# Side Chains at the Interface of a Nanobody and TonB

Target, energy transducer TonB from Pseudomonadota (possibly one domain of it): MRWLRQPNGDDYVRFYPQRAMERDQEGSATVECIVDANGRLSCTIISEDPPGWGFGEATLRIARQFQVAPQTSDGRPTQGGRIRRTIRWQLQ

Starting nanobody, numbered sequentially along the chain: EVQLVESGGGLVQPGGSLRLSCAASGRTDSLNYMAWFRQAPGQEREFVAGISVSRGGTLYADSVRGRFTNSRDNSKNTLYLQMNSLRAEDTAVYYCAAAGPNGLAIDSFADLYDYWGQGTLVTVSS

Modelled complex:
């Protein structure tokens, strides 16, 4: 899939949930996304582990940094494509 | 740069086990994350398991949690995937992947990984 926009390392730092960072809490979240007509991802939270620390919302924020080209390299539309994505948030 | 070479694939019966290896060479000291992906014929590449090089934290796809274990031997720059209780749906080419700094996260999205191995075939069939 061709990408017009992708997150960078700074995005993972700035979207790390603040309370989790202050408490040295790590966690993970899964989102499921559908590519819209503009190549943006429309996502919902499938799971968080542990819940209550904001990792789902952080993962949604990362997903919003992506923009997909409107066609694949062979000319097929990307709209309606489904992407399931899991992020483990960890402190270094 | 970084080169990744997988090994350990083969034919195994359902319920069996295999251990995959991924040897990393080159400028491996800049890697933060390594992962296994797999691709069955006619399907998209699917995340299997990831590991933080520095901290050892792990991430597993739901379909393999409890059956597969990702681990790394830093002295050999080698990533392992221990696959137990194998099922027919685990049949795929398994790829090792690696990424440099990604900030504070292991991400299951394949396009974020900079380096890829050539793949090793795992076939689970009676």
């Amino acid at each position: 899939m061709r990408w017009l926009r992708q997150p960078n390392g700074d995005d993972y730092v700035r979207f790390y949930p603040q309370r989790a960072m202050e408490r040295d809490q790590e966690g993970s979240a899964t989102v499921e996304c559908i590519v819209d007509a503009n190549g943006r991802l429309s996502c919902t939270i499938i799971s968080e582990d542990p819940p209550g620390w904001g990792f789902g919302e952080a993962t949604l924020r990362i997903a919003r940094q992506f923009q997909v080209a409107p066609q694949t390299s062979d000319g097929r539309p990307t709209q309606g494509g489904r992407i399931r994505r899991t992020i483990r948030w960890q402190l270094q | 740069e970084v080169q990744l070479v997988e090994s350990g694939g083969g034919l195994v019966q359902p319920g069996g086990s295999l251990r995959l290896s991924c040897a990393a060479s080159g400028r491996t000291d800049s890697l933060n994350y390594m992962a296994w992906f797999r691709q069955a014929p006619g399907q998209e590449r699917e995340f299997v398991a990831g590991i933080s090089v520095s901290r050892g934290g792990t991430l597993y796809a739901d379909s393999v949690r409890g059956r597969f274990t990702n681990s790394r031997d830093n002295s050999k720059n080698t990533l392992y995937l221990q696959m137990n209780s194998l099922r027919a749906e685990d049949t795929a080419v398994y790829y090792c992947a690696a990424a440099g700094p990604n900030g504070l996260a292991i991400d299951s999205f394949a396009d974020l990984y900079d380096y890829w191995g050539q793949g090793t075939l795992v076939t689970v069939s009676s």

Every structure and every verdict on binding below was computed from predicted models; nothing was measured.

## CDR3 at positions 103 and 109

G103F/F109D: predicted to be a better binder than the starting design. Both positions lie in CDR3. Gly103 had only grazed the target's Gly9, Tyr12, Val13 and Gln92, whereas Phe103 packed against Gly9 and Tyr12. Phe109 had lain against the target's Trp3, Phe66, Ile83 and Arg85. Asp109 kept Phe66 and Arg85, formed a salt bridge with Arg85 and hydrogen-bonded to Trp3. An acid beside a positively charged arginine is a plausible reason for the gain, but the two replacements came together and share the credit. Both were carried forward.

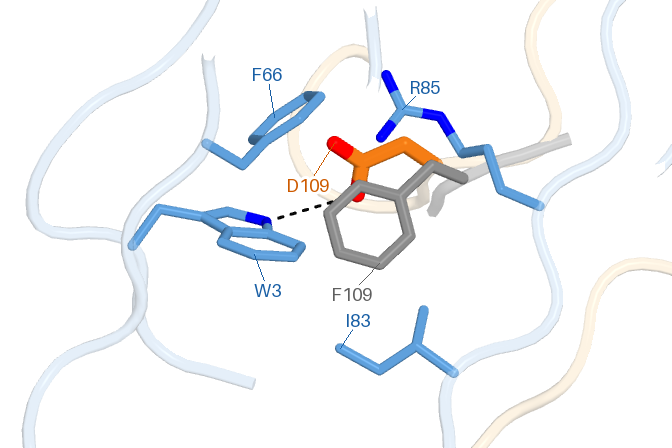
Close-up of F109D with the target's Trp3, Phe66, Ile83 and Arg85; the old side chain is gray, the new one orange and the target's residues blue. The close-ups each come from a single predicted structure, whose polar contacts are dashed; the discussion ignores those that don't recur across predictions.

## CDR2 beside the target's strand residues

The binder with S52N/T58I/L59S was predicted to be a far weaker hit than the best design so far. All three positions are in CDR2. Ser52 had made only slight contact with the target's Gln90, the backbone of Thr58 had hydrogen-bonded to Arg88, and Leu59 had packed on Thr86, Ile87 and Arg88. The model gave no dependable placement for the new side chains. Serine is smaller and more polar than leucine, so lost packing at 59 may have contributed, though nothing here separates the three. The best design so far was unchanged.

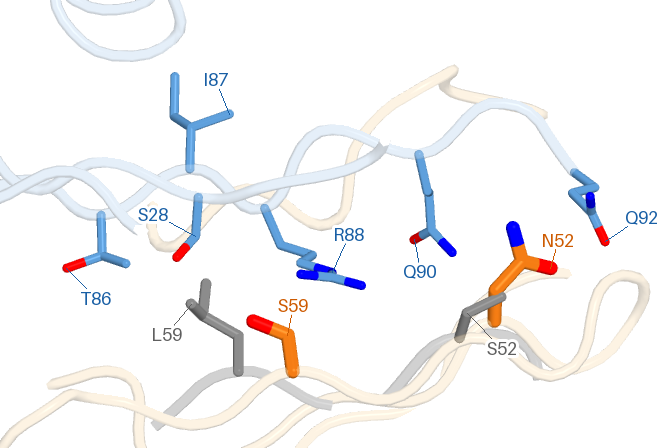
Close-up of L59S and S52N with the target's Ser28, Thr86, Ile87, Arg88, Gln90 and Gln92.

The Y33W/L59Y/I106Q variant probably bound far less strongly, according to the prediction. Tyr33, in CDR1, had no steady contact with the target. Leu59 was the CDR2 residue packed on Thr86, Ile87 and Arg88. Ile106, in CDR3, paired backbone to backbone with the target's Arg88 and packed on Arg88 and Gln90. The replacements' own contacts could not be settled. Glutamine is polar where isoleucine is greasy, which may have weakened the packing at 106, but the blame cannot be divided. None of the three was kept.

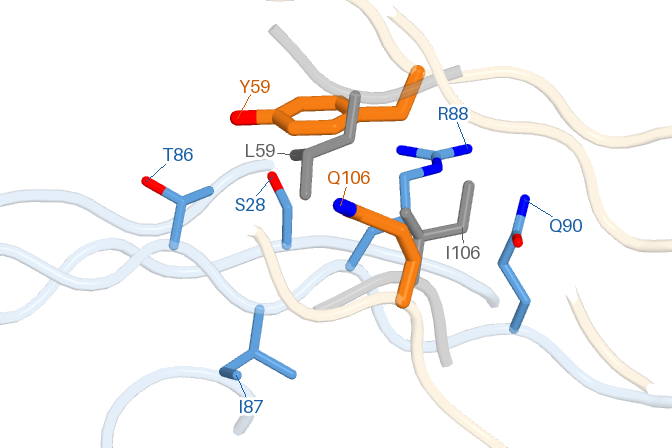
Close-up of I106Q and L59Y with the target's Ser28, Thr86, Ile87, Arg88 and Gln90.

Variant L59F, scored against the target: a large predicted loss in affinity. This was a single replacement, so the result belongs to position 59 alone. Leu59 had packed on the target's Thr86, Ile87 and Arg88; where Phe59 would sit remained unclear in the model. Phenylalanine is as greasy as leucine but larger and aromatic, so the likelier problem was size or shape rather than polarity. Leu59 stayed in the best design so far.

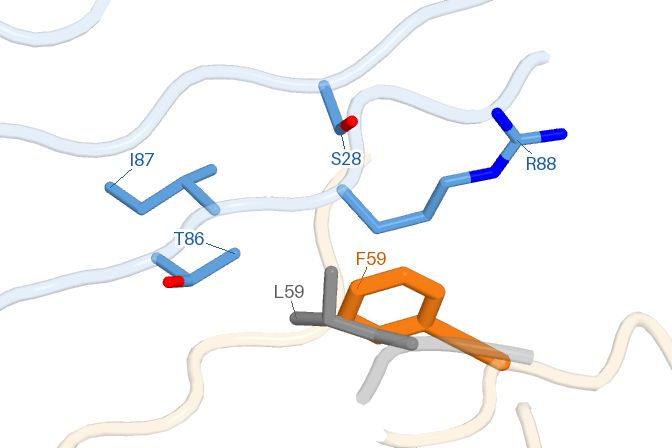
Close-up of L59F with the target's Ser28, Thr86, Ile87 and Arg88.

Under R55G/A105W/D109G, the interface with the target was expected to become weaker. In CDR2, Arg55 had formed a salt bridge with the target's Glu26, hydrogen-bonded through its side chain to the backbone of Leu91, and packed on Leu91 and Gln92. In CDR3, Ala105 had packed on Tyr12 and Trp89, while Asp109 had held Arg85 and Trp3 and touched Phe66. No trustworthy contacts emerged for the new residues. Glycine has no side chain to replace either charged group, a likely cost at 55 and 109, but the part played by Trp105 is unknown. All three replacements were dropped.

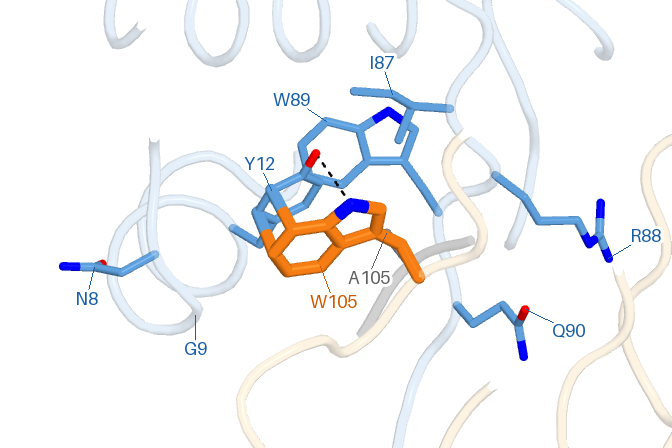
Close-up of A105W with the target's Asn8, Gly9, Tyr12, Ile87, Arg88, Trp89 and Gln90.

## CDR2 at position 52

S52G: predicted to be a far better binder than the best design so far. Residue 52 itself changed little, for Gly52, like Ser52, only brushed the target's Gln90. The shifts were elsewhere. Arg55 exchanged its salt bridge with the target's Glu26 for one with Asp24 and lost its hydrogen bond to the backbone of Leu91. Ser54 gained packing on Gln92, Leu104 gained Tyr12, and Leu59 lost Ile87. These mixed changes do not explain so large a gain; the smaller residue may have let the loop settle differently. Gly52 was carried forward.

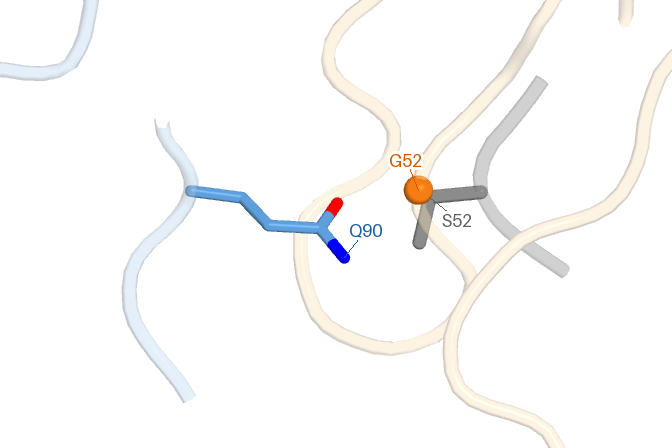
Close-up of S52G with the target's Gln90.

The binder with G52A was predicted to be a much weaker hit than the best design so far. Ala52 made more contact than Gly52, packing on the target's Gln90. Meanwhile Ser54 lost its packing on Gln92, and the backbone of Thr58 lost its hydrogen bond to Arg88. Alanine adds only a methyl group, so this part of CDR2 may tolerate very little bulk. Extra contact at one residue did not make up for contacts lost nearby. Gly52 remained.

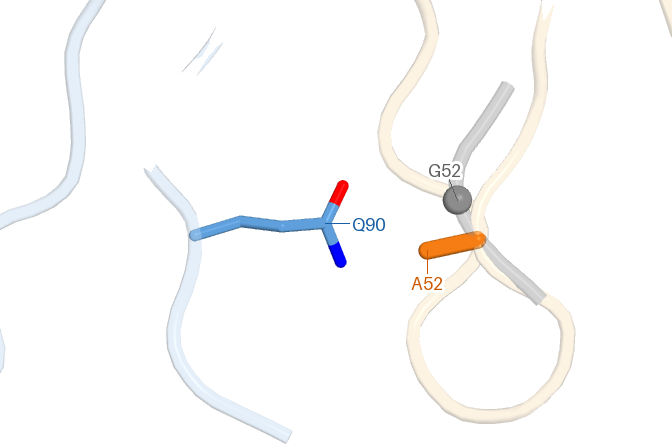
Close-up of G52A with the target's Gln90.

## CDR3 from position 99 to position 112

The L59I/L104R/L112E variant probably bound more strongly, by the model's estimate. In CDR2, Ile59 kept Leu59's packing on the target's Thr86 and Arg88. In CDR3, Leu104 had packed on Gly9 and Tyr12; Arg104 kept Tyr12, and its backbone hydrogen-bonded to Gln90. Leu112 had packed on Gln6 and Phe66; Glu112 instead hydrogen-bonded to Gln6 and formed a salt bridge with Arg85.

Elsewhere, Asn32 gained a hydrogen bond to Gln90, Arg55 one to the backbone of Leu91, and Phe103 packing on Gln90. Ser54 lost Gln92, and Asp109 lost Trp3. Glutamate's negative charge plausibly suits Arg85, but the credit is shared among three replacements. All were carried forward.

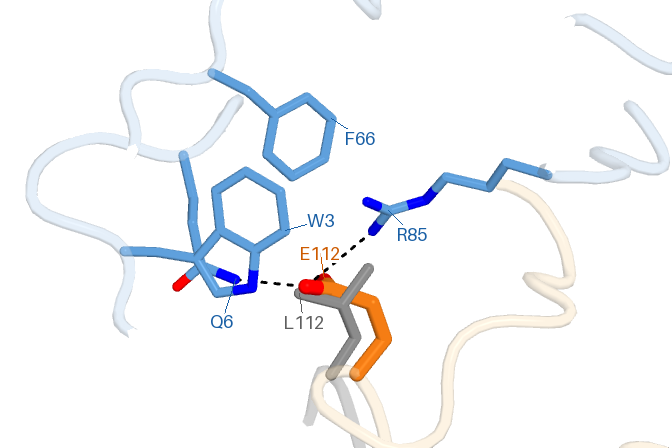
Close-up of L112E with the target's Trp3, Gln6, Phe66 and Arg85.

Variant I106S/E112T, scored against the target: a large loss in predicted affinity. Both positions are in CDR3. Ile106 had paired with the backbone of the target's Arg88 and packed on Arg88 and Gln90, while Glu112 had bonded to Gln6 and Arg85. The model could not place the new side chains reliably. Serine offers less greasy surface than isoleucine, and threonine has no charge to offer Arg85. Either change could have hurt, and the design does not tell them apart. Ile106 and Glu112 stayed.

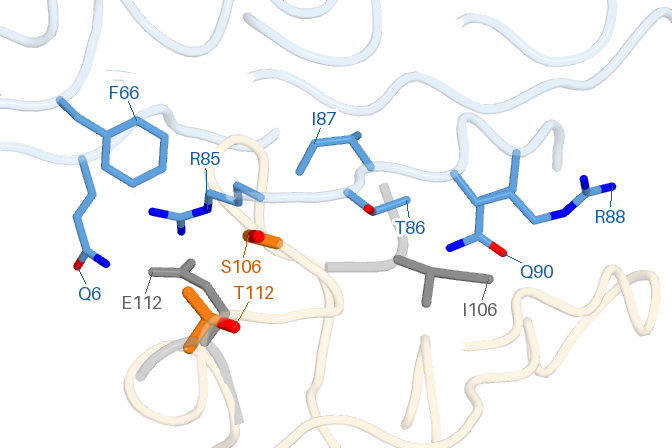
Close-up of I106S and E112T, with the variant laid onto the earlier design's pose, and the target's Gln6, Phe66, Arg85, Thr86, Ile87, Arg88 and Gln90.

Under A99R/F103I, the interface with the target was expected to become much weaker. Ala99, in CDR3, had no steady contact with the target. Phe103, in the same loop, had packed on the target's Gln90, Leu91 and Gln92. With no reliable position for either new side chain, the contacts do not show which replacement did the harm, or whether the pair did it jointly. Neither was adopted.

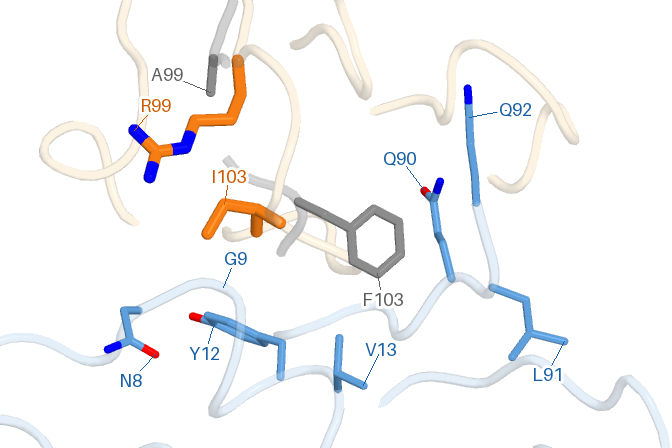
Close-up of F103I and A99R with the target's Asn8, Gly9, Tyr12, Val13, Gln90, Leu91 and Gln92.

S108L: predicted to be a far worse binder than the best design so far. Ser108, in CDR3, paired backbone to backbone with the target's Thr86, hydrogen-bonded to that residue's backbone through its side chain, and packed on it. The contacts of Leu108 could not be determined. Leucine is bulkier and has no polar group to replace the hydroxyl, which probably accounts for the loss. As the only replacement, it points directly to position 108, where serine was retained.

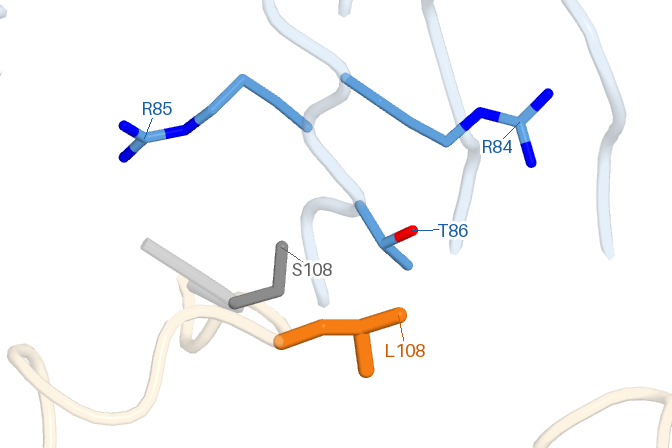
Close-up of S108L with the target's Arg84, Arg85 and Thr86.

## Position 103 and the loops around it

The binder with F103I was predicted to be a far weaker hit than the best design so far. Phe103 had packed on the target's Gln90, Leu91 and Gln92, but Ile103 only skimmed Gln90. Several hydrogen bonds also disappeared: from Asn32 to Gln90, from Arg55 to the backbone of Gln92, and from the backbone of Arg104 to Gln90. Isoleucine is smaller and lacks an aromatic ring, so it may have covered this patch poorly. Phe103 was kept.

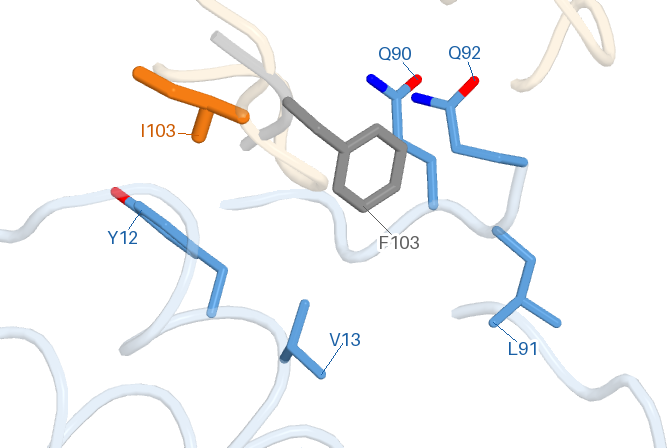
Close-up of F103I with the target's Tyr12, Val13, Gln90, Leu91 and Gln92.

The A99R/P101G/F103I variant probably bound about as strongly as the best design so far, on the model's reading. Neither Arg99 nor Gly101 touched the target steadily, as had been true of Ala99 and Pro101. Ile103 now packed on the target's Tyr12, and its backbone hydrogen-bonded to Gln90. Asn102 gained a hydrogen bond to Gln92, and Arg104 gained packing on Val13 and Tyr16 but lost its backbone bond to Gln90.

P101G was all that separated this design from the much weaker A99R/F103I. Glycine is more flexible than proline, which may have let CDR3 adapt to Ile103. The best design so far still stood.

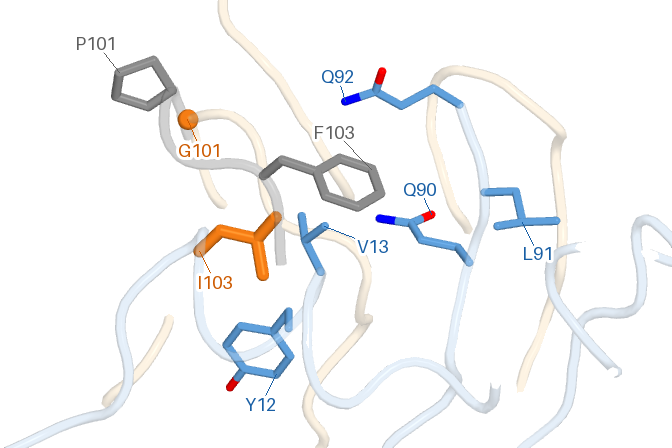
Close-up of F103I and P101G with the target's Tyr12, Val13, Gln90, Leu91 and Gln92.

Variant D29F/I59L/F103I, scored against the target: a predicted loss in affinity. Phe29, in CDR1, made no steady contact, and neither had Asp29. Leu59 held the same target residues as Ile59, Thr86 and Arg88. Ile103 packed on Tyr12 instead of Gln90, Leu91 and Gln92. Asn102 gained a backbone pairing with Gly9, and Arg104 packed there too, but Asn32 and the backbone of Arg104 both lost hydrogen bonds to Gln90. Those losses may have outweighed the gains. No replacement was carried forward.

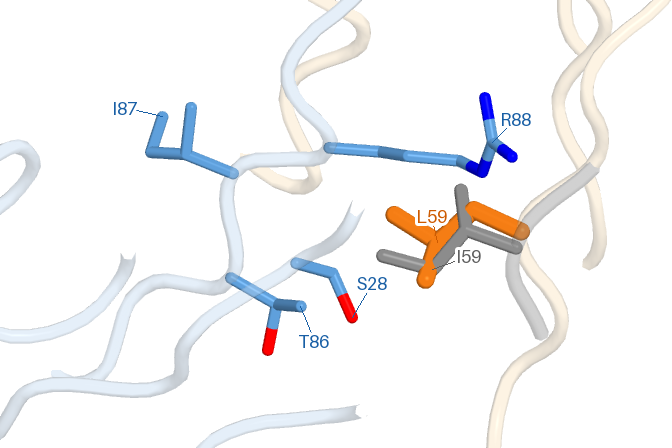
Close-up of I59L with the target's Ser28, Thr86, Ile87 and Arg88.

Under N32S/F103I, the interface with the target was expected to become weaker. Asn32, in CDR1, had reached the target's Gln90 with its side chain; Ser32 did so only through its backbone. Ile103 packed on Tyr12, with a backbone hydrogen bond to Gln90. Ser54 gained Gln92, Arg104 gained Val13 and now paired with the backbone of Gln90, but Arg55 lost its bond to the backbone of Leu91, and Ile106 lost its packing on Gln90. Serine's shorter side chain may explain the change at 32, though not necessarily the whole result. Asn32 and Phe103 stayed.

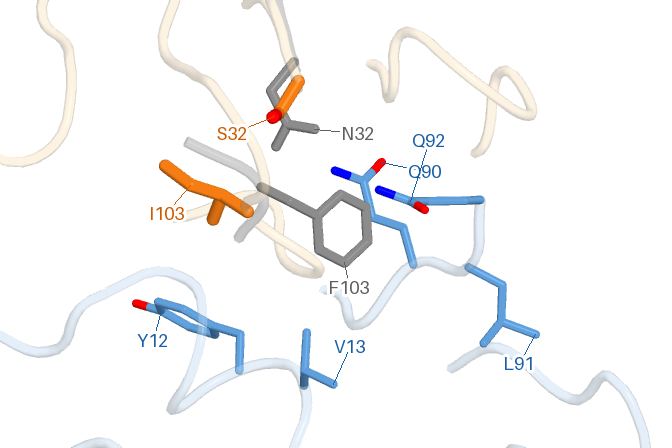
Close-up of F103I and N32S with the target's Tyr12, Val13, Gln90, Leu91 and Gln92.

## Acidic positions in CDR3, with Ser54

S54N/D107E/D111N: predicted to be a far worse binder than the best design so far. Ser54, in CDR2, had only lightly touched the target's Leu91 and Gln92. In CDR3, Asp107 had formed a salt bridge with Arg85 and packed on Ile87, while Asp111 had hydrogen-bonded to Trp3 and to the backbone of Met1. The model left the new contacts unresolved. Glutamate keeps aspartate's charge but is longer, and asparagine gives the charge up; either could matter, and neither was tested alone. The three original residues stayed.

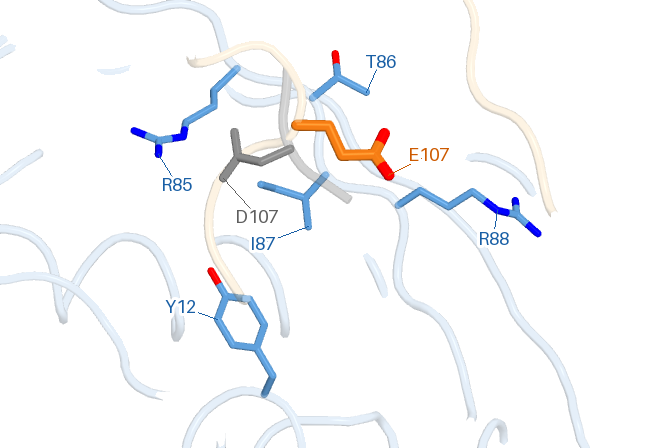
Close-up of D107E, with the variant laid onto the earlier design's pose, and the target's Tyr12, Arg85, Thr86, Ile87 and Arg88.

## The overall best design

The overall best was the design that introduced L59I/L104R/L112E, which also carried G103F, F109D and S52G. It was predicted to bind far better than the starting design.

Final nanobody: EVQLVESGGGLVQPGGSLRLSCAASGRTDSLNYMAWFRQAPGQEREFVAGIGVSRGGTIYADSVRGRFTNSRDNSKNTLYLQMNSLRAEDTAVYYCAAAGPNFRAIDSDADEYDYWGQGTLVTVSS

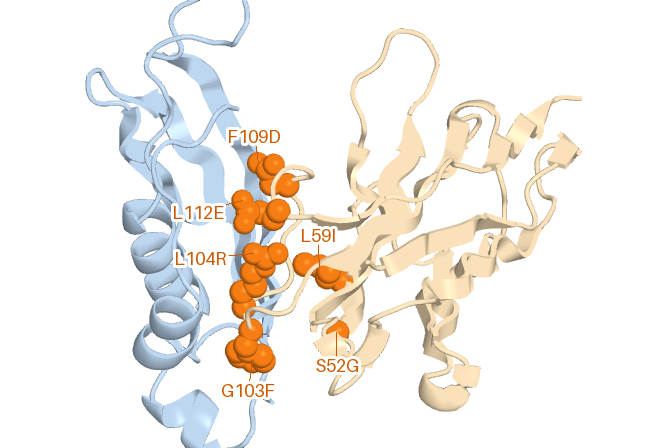
The whole final complex, with the target pale blue, the binder pale orange and the side chains that differ from the start shown as orange spheres.

## What this target wants from a binder

The predictions favored a close fit along the target's strand residues Thr86 to Arg88. Position 59 wanted a medium-sized aliphatic residue, leucine or isoleucine. Phenylalanine failed there alone, and tyrosine and serine failed in company. Position 108 wanted serine, small and able to hydrogen-bond, and leucine there is best avoided. Isoleucine looked right at 106, though glutamine and serine were tried only alongside other replacements.

Position 52 wanted glycine: single replacements showed both serine and alanine to be much worse by prediction.

The target's Arg85 favored acidic partners at 107, 109 and 112, and Asp111 served Met1 and Trp3. Neutral residues at 109, 111 and 112 appeared only in losing designs, as did the longer acid at 107, but always in combinations. Arg55 likewise seemed useful, reaching the target's Asp24, Leu91 and Gln92, although its loss was never tested alone.

Phenylalanine was the safer choice at 103, facing Gln90 to Gln92. Isoleucine alone was predicted to be costly, yet it was tolerated with Arg99 and Gly101, so this preference depends on the rest of the loop.